Designing a nanobody against Lactococcus Pai 1

The nanobody covers the exposed edge of a β-sheet and the neighbouring helices on its target, protease synthase and sporulation negative regulatory protein Pai 1 from Lactococcus. All structures and binding changes described here are computational predictions, not observations.

Target sequence: MTALQGLSIETFTETFGEQNPKADLNLYLKTAFSIHKLRQELDNPNNKFYFVFYEEFLVGYTKLKETKIHRNLVHYNTLEVERIYVKKEFQGCGIGKYLLEYACNKGRQLHKDYVYLSVWEKNEKALGFYKSQKFIESGKRVFNLGTLPQNDLIMMKKIGK

Starting nanobody: EVQLLESGGGEVQPGGSLRLSCAASGFTVSDDYMSWYRQAPGKQREWVSVIGTDGTTDYAESVKGRFTISRDNAKNTLYLQMSSLRAEDTAVYYCVRFVGSVDGNVISYRSYWGQGTLVTVKP

In silico complex, binder last:
């Protein structure tokens, strides 16, 4: 639990810390990555956590969530990559690509129509990465970093026929 | 036995070109994520490029447009074509195989490294 919390805080801070006020960042970290919140998520059977060890060190994790979307009167089964975090010093080793491909294969195994994720609009590195993996920008949503609204881009990849 | 044997390094003038090769044995290069890393004297290892199992590629910003990763599945060989070489490209270049495996909720990710081949860019 503490290792998961620490990894979540570290990777989120590495992504958002430079460009956002510390007070809003700390408020978000305190609520989103509390031990209580993480315990609830681990206990929910719709959430699947996968922990990545590089040689013996925990260096990342992904949280996959089965969900459904409605689009143009059609009901689609989806697998959400809600979190995909890799420690900064291990980015560029292909771990992110492996995790994303694992998620897509998992979605196919579960007979999903799409894999989707949201990515902060200012995270240009992640956006470039997801586009290179054939994810297509398909919408926007707002999330709050503390009291500060942020825009996420919804990226989707068709994995069904 | 898994082996990665790099070759093709050497001395080159700025603006020159080299092609590095990595002959693989004990596994099939198209089945795994294959990558090039480099290490300049006294520096940390630096990621250069990756090619995935589906053939998609990615590059470090410092080498985009100048370096091309590829593979020849018939020869089981990974390549790095380097062009417009600069002094800062001087390094030992490593061929790297990344292998992930899953057991329950745990993904074990490992790397296997070749011996390296030296590239020297001289004025």
């Amino acid at each position: 639990m503490t290792a998961l919390q620490g990894l979540s805080i570290e990777t989120f801070t590495e992504t958002f810390g430079e460009q956002n006020p510390k007070a809003d960042l700390n408020l978000y970290l305190k609520t989103a990555f509390s031990i209580h919140k993480l315990r609830q998520e681990l206990d929910n059977p719709n959430n699947k956590f996968y922990f990545v060890f590089y040689e013996e060190f925990l260096v990342g994790y992904t949280k996959l969530k089965e969900t459904k979307i409605h689009r143009n009167l059609v009901h689609y089964n989806t697998l959400e990559v809600e979190r995909i975090y890799v420690k900064k010093e291990f980015q560029g080793c292909g771990i992110g690509k492996y995790l994303l491909e694992y998620a897509c294969n998992k979605g196919r195994q579960l007979h999903k129509d799409y894999v989707y994720l949201s990515v902060w609009e200012k995270n240009e590195k992640a956006l470039g990465f997801y586009k290179s993996q054939k994810f297509i920008e398909s919408g926007k949503r707002v999330f709050n970093l503390g009291t500060l609204p942020q825009n996420d881009l919804i990226m989707m990849k068709k994995i069904g026929k | 036995e898994v082996q990665l044997l790099e070759s093709g390094g050497g001395e080159v003038q700025p603006g020159g070109s080299l092609r590095l090769s990595c002959a693989a044995s004990g596994f099939t290069v198209s089945d795994d994520y294959m990558s090039w890393y480099r290490q300049a004297p006294g520096k940390q290892r630096e990621w250069v490029s990756v090619i995935g199992t589906d053939g998609t590629t990615d590059y470090a910003e410092s080498v985009k447009g100048r370096f091309t990763i590829s593979r020849d599945n018939a020869k089981n060989t990974l390549y790095l074509q380097m062009s417009s070489l600069r002094a800062e490209d001087t390094a030992v270049y490593y061929c790297v195989r990344f292998v992930g495996s899953v057991d329950g909720n745990v993904i074990s990710y490992r790397s296997y490294w070749g011996q390296g081949t030296l590239v020297t860019v001289k004025p």

Numbering is sequential along each chain, not by an antibody scheme. Initially, CDR3 pairs with the target backbone at Phe51, Phe53 and Glu55, while CDR1 and CDR2 meet target Lys97 and Glu101 on a helix. Each candidate makes substitutions in the baseline, the best nanobody so far, and is compared with it.

1. What do Tyr33→Pro in CDR1 and Tyr109→Leu in CDR3 do together? Result: The candidate ranks better and becomes the baseline. Leucine keeps the backbone pairing and the packing against target Tyr54, Ile95 and Tyr98, though tyrosine's hydrogen bonds to the target backbone at Cys93 and Gly94 disappear. Proline still touches target Tyr98 but gives up Lys97 and Glu101. Binder Asp54 gains a salt bridge to target Lys157. This comparison alone cannot apportion the credit.

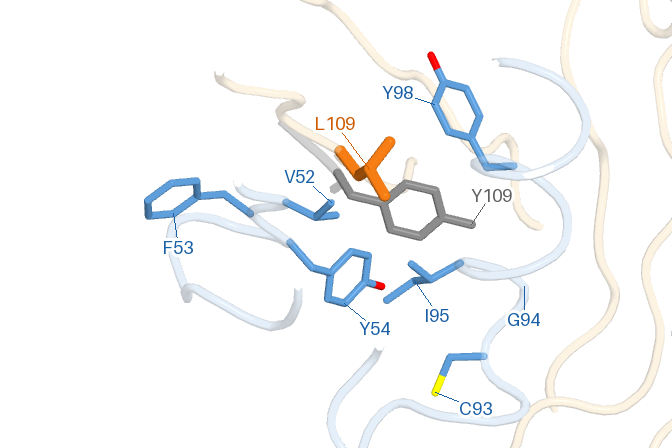
Tyr109→Leu near target Tyr54, Ile95 and Tyr98, with the old side chain gray, the new one orange and target residues blue. Dashes in these pictures mark polar contacts in a single prediction; the discussion ignores those that don't recur across predictions.

2. How does Leu109→Trp fare at the same site? Result: Computed binding goes down. The indole lies against target Val52, Cys93, Gly94, Ile95 and Tyr98, but loses Tyr54 and the backbone bond to Glu55. Its bulk probably disturbs the pairing of CDR3 along the sheet edge.

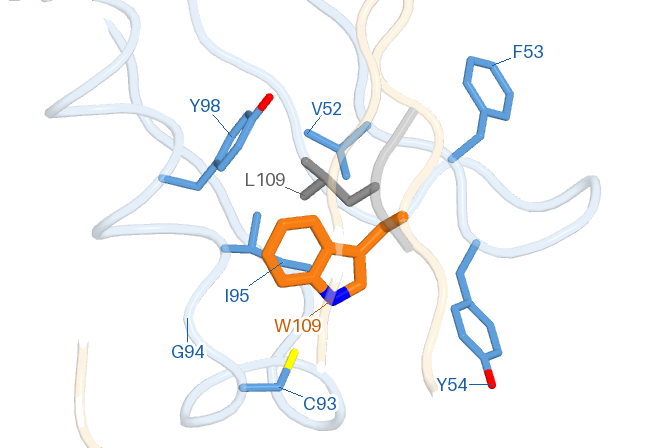
Leu109→Trp among target Val52, Tyr54, Ile95 and Tyr98.

3. What about Leu109→Tyr, with binder Pro33 retained? Result: This candidate is predicted to bind far more weakly. Tyrosine regains its hydrogen bonds to the target backbone, but binder Trp47 loses target Cys93, and binder Thr56 loses its bonds to target Lys97 and Gln133. The reversal isolates leucine's advantage, suggesting that a compact aliphatic group fits here better than a large aromatic one.

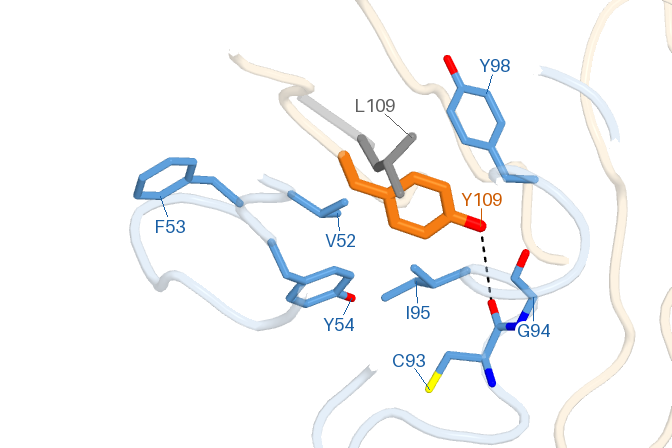
Leu109→Tyr beside target Tyr54, Cys93, Gly94 and Tyr98.

4. What follows from Asp54→Ala and Thr56→Tyr in CDR2? Result: The pair is expected to reduce affinity greatly. Alanine cannot form aspartate's salt bridges to target Lys97 and Lys157. Tyrosine gives up threonine's hydrogen bonds to target Lys97 and Gln133 and only grazes Lys157. Dismantling this polar network is the likely cost, though neither substitution is tested alone.

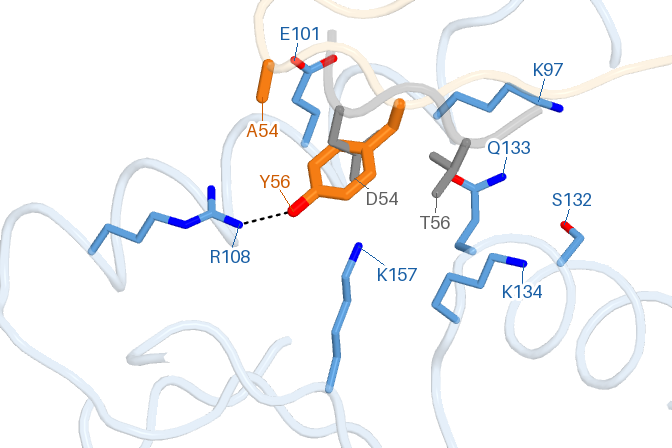
Asp54→Ala and Thr56→Tyr near target Lys97, Glu101, Gln133 and Lys157.

5. How do Gly100→Thr and Arg110→Tyr in CDR3 affect the design? Result: It ranks far worse. Threonine adds packing and a hydrogen bond to target Tyr98. Tyrosine, however, finds no lasting partner where arginine formed salt bridges with target Glu55 and Glu56. Either the lost charge or the replacement of a flexible glycine could be responsible.

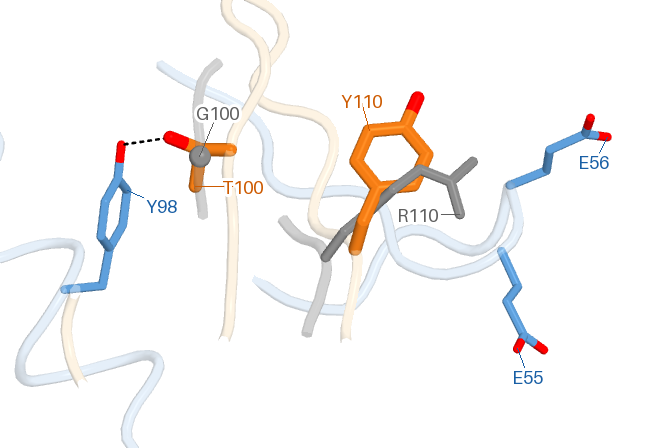
Gly100→Thr and Arg110→Tyr with target Glu55, Glu56 and Tyr98.

6. What does Pro33→His do in CDR1? Result: The candidate is predicted to bind more tightly and becomes the baseline. Where proline touched only target Tyr98, histidine lies across Lys97, Tyr98 and Glu101 and hydrogen-bonds to Glu101, as the original tyrosine did. A flat ring with a hydrogen-bond donor appears to suit this partly aromatic, partly charged helix face.

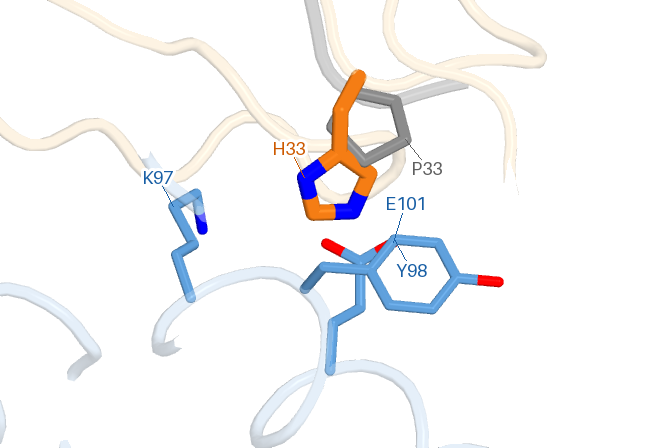
Pro33→His against target Lys97, Tyr98 and Glu101.

7. What is the effect of Gly100→Glu in CDR3? Result: Computed binding falls sharply. Glutamate packs against target Tyr98 and hydrogen-bonds to it, where glycine hardly made contact. Meanwhile, binder Val102 loses target Tyr50 and Tyr102, and binder His33 loses target Lys97. Together with candidate 5, this suggests that the loop needs glycine's small size or backbone freedom.

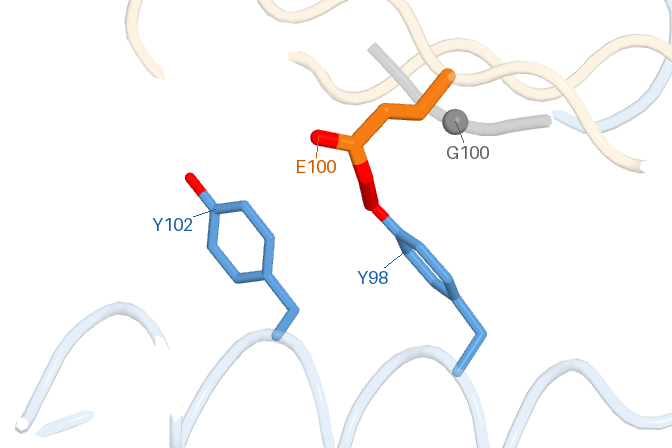
Gly100→Glu beside target Tyr98 and Tyr102.

8. How does Gly52→Trp in CDR2 combine with Ile107→Val in CDR3? Result: Much weaker binding is predicted. Tryptophan presses against target Lys97 and Glu101, which glycine only brushed, while framework Trp47 shifts from target Gly92 and Cys93 to Lys97. Valine preserves the strand pairing but exchanges target Tyr102 for Val52 and Tyr98. Crowding at binder position 52 is plausible, although the shorter valine may also contribute.

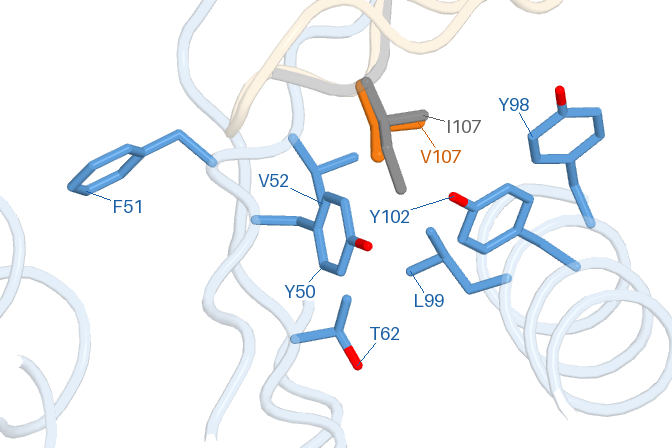
Ile107→Val among target Tyr50, Val52, Tyr98, Leu99 and Tyr102.

9. What happens with Gly52→Lys alone? Result: The candidate ranks far worse. Lysine forms a salt bridge with target Glu101, but binder His33 loses its hydrogen bond to that glutamate and its packing against target Lys97 and Tyr98. A long side chain here seems to displace its neighbour, even when its charge complements the target.

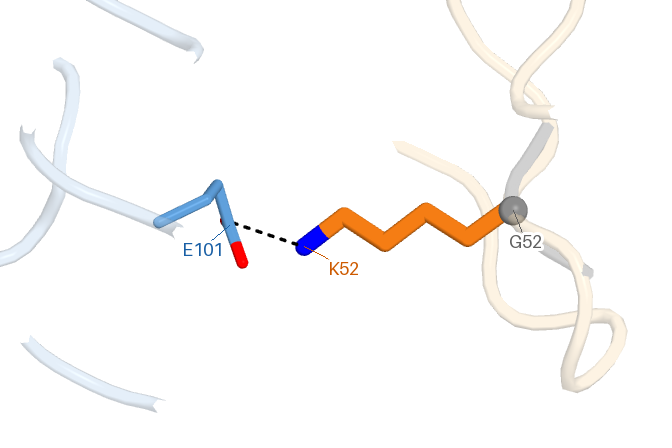
Gly52→Lys near target Glu101, with the old binder superimposed on the new pose.

10. Where do Thr57→Gly in CDR2 and Val106→Phe in CDR3 leave the design? Result: Computed binding is essentially unchanged, and the baseline stays. Binder position 57 bonds to target Gln133 through its backbone, which glycine also does. Phenylalanine keeps valine's contact with target Phe53 and adds Phe51, without an evident net benefit.

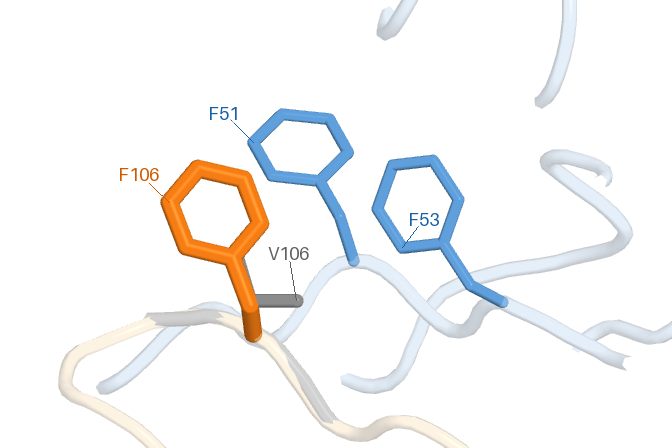
Val106→Phe beside target Phe51 and Phe53.

11. What comes of Val102→Tyr with Ile107→Val, both in CDR3? Result: A large drop in affinity is expected. The new tyrosine retains target Tyr102 but loses Tyr50. Binder Val107 keeps the backbone pairing while trading target Leu99 for Val52. The original side chains may fill this hydrophobic patch more snugly, but their separate contributions are unresolved.

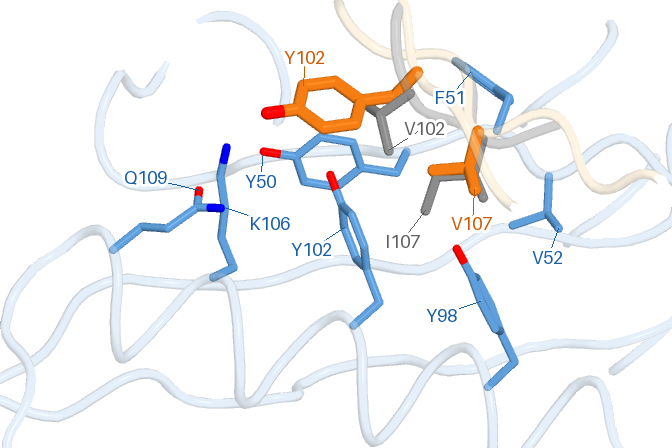
Val102→Tyr and Ile107→Val near target Tyr50, Val52 and Tyr102.

12. How do His33→Lys in CDR1 and Val50→Trp in CDR2 perform? Result: Computed binding goes down steeply. Lysine only skims target Gly94 and Glu101, losing histidine's packing and hydrogen bond. Tryptophan touches target Lys97 as valine did, but framework Tyr37 and Trp47 lose contacts with the target loop around Cys93. The missing histidine ring, the added bulk or both could explain this.

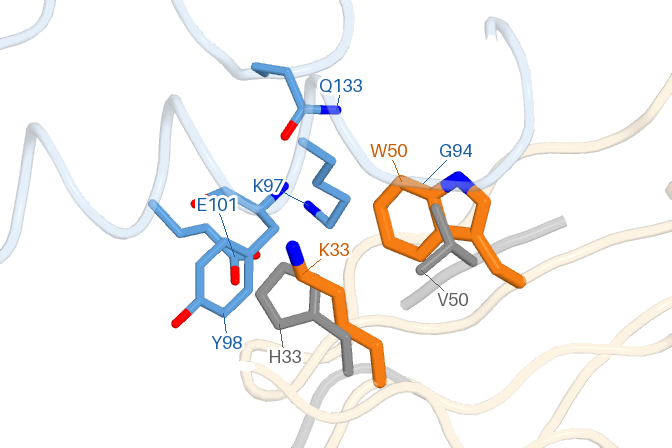
His33→Lys and Val50→Trp with target Gly94, Lys97, Tyr98 and Glu101.

13. What does Arg110→Lys do in CDR3? Result: The candidate ranks about level with the baseline and is not carried forward. Lysine still rests against target Glu55 but lacks arginine's salt bridge, suggesting that this bridge contributes little.

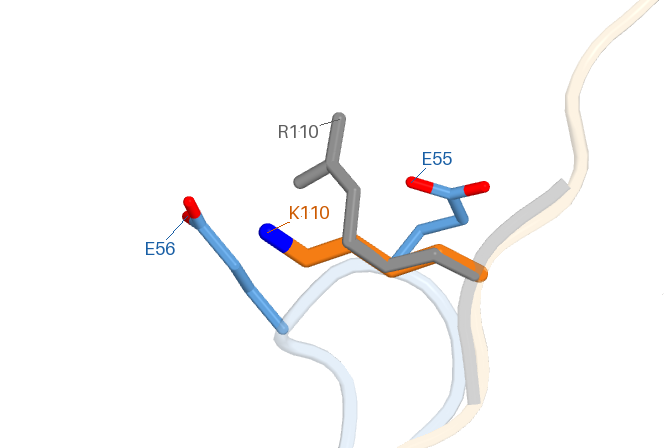
Arg110→Lys beside target Glu55 and Glu56.

14. What follows from Thr56→Trp in CDR2 and Phe98→Asn in CDR3? Result: The design is predicted to bind much more weakly. Tryptophan replaces hydrogen bonds to target Lys97 and Gln133 with packing against Lys97 and Glu101, and binder Asp54 loses its bridge to target Lys157. Asparagine keeps none of phenylalanine's contacts with target Tyr54, Ile95 and Tyr98. Either the polar or the hydrophobic loss could matter.

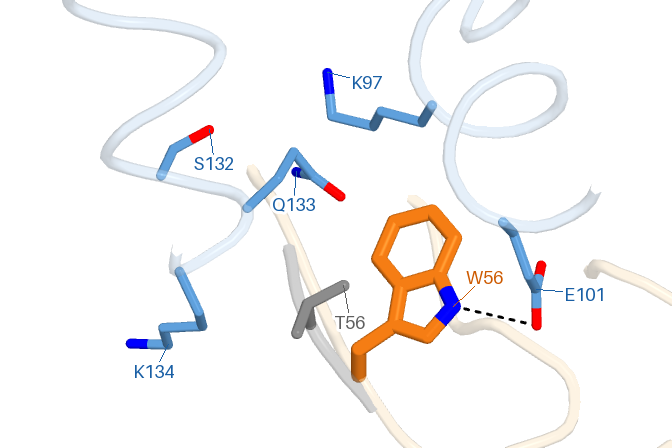
Thr56→Trp near target Lys97, Glu101 and Gln133.

15. How do Phe98→Ile and Ser108→Asp in CDR3 fare? Result: Predicted affinity hardly moves, so the baseline stands. Isoleucine only grazes target Tyr54 and Tyr98, where phenylalanine packed, and aspartate, like serine, scarcely reaches target Phe53. The ring at binder position 98 thus seems dispensable, which points to Trp56 or asparagine's polarity as the problem in candidate 14.

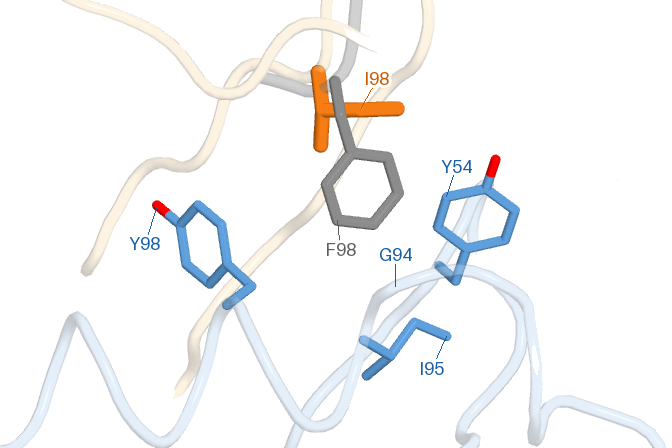
Phe98→Ile beside target Tyr54, Ile95 and Tyr98.

16. What is the effect of Ser101→Lys with Leu109→Tyr in CDR3? Result: The candidate ranks far worse. Lysine, like serine, makes only marginal contact with target Tyr98. Tyrosine bonds to the backbone of target Cys93 but loses the pairing with Glu55, while framework Tyr37 and Trp47 lose that cysteine. Candidate 3 makes tyrosine the likelier cause.

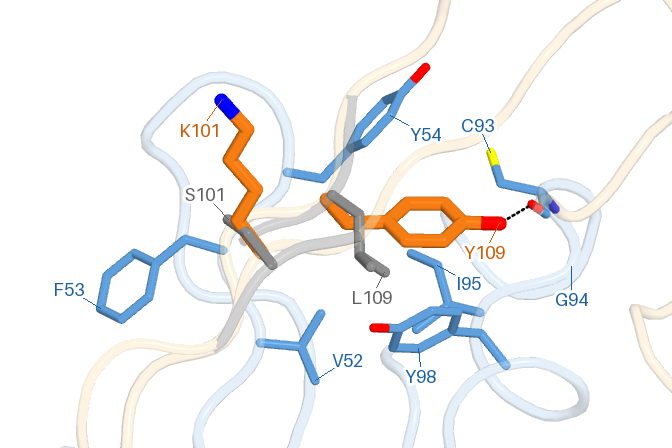
Ser101→Lys and Leu109→Tyr with target Phe53, Tyr54, Cys93 and Tyr98.

The best design overall is candidate 6, which carries Tyr33→His and Tyr109→Leu relative to the start and ranks far better than it.

Final nanobody: EVQLLESGGGEVQPGGSLRLSCAASGFTVSDDHMSWYRQAPGKQREWVSVIGTDGTTDYAESVKGRFTISRDNAKNTLYLQMSSLRAEDTAVYYCVRFVGSVDGNVISLRSYWGQGTLVTVKP

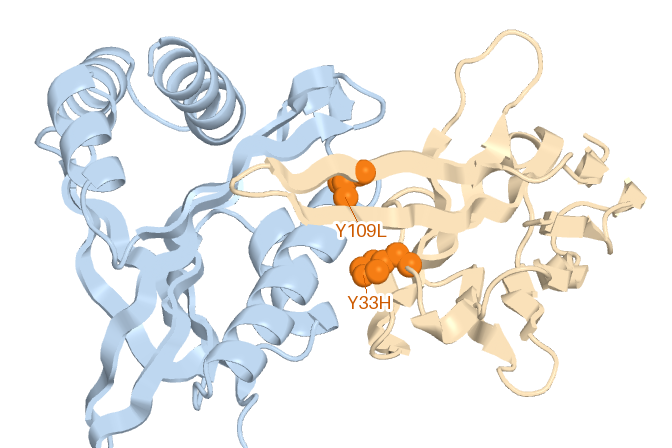
The whole final complex, with the target pale blue, the binder pale orange, and binder His33 and Leu109 side chains as orange spheres.

Against this target, the predictions favor a CDR3 that pairs with the backbone of target Phe51, Phe53 and Glu55 and presents aliphatic side chains to the adjacent hydrophobic surface. Leucine is preferred over tyrosine or tryptophan at binder position 109, and binder Val102 and Ile107 are supported as a pair. On the helical side, the predictions favor histidine at binder position 33, spanning target Lys97, Tyr98 and Glu101. They also favor keeping the short polar binder residues Asp54 and Thr56, which between them reach target Lys97, Gln133 and Lys157.

Binder positions 57, 98, 106, 108 and 110 tolerate some substitutions without predicted gain. The comparisons argue against replacing binder Gly52 or Gly100, and against adding a local hydrogen bond or salt bridge at the expense of neighbouring contacts, including those of framework Tyr37 and Trp47.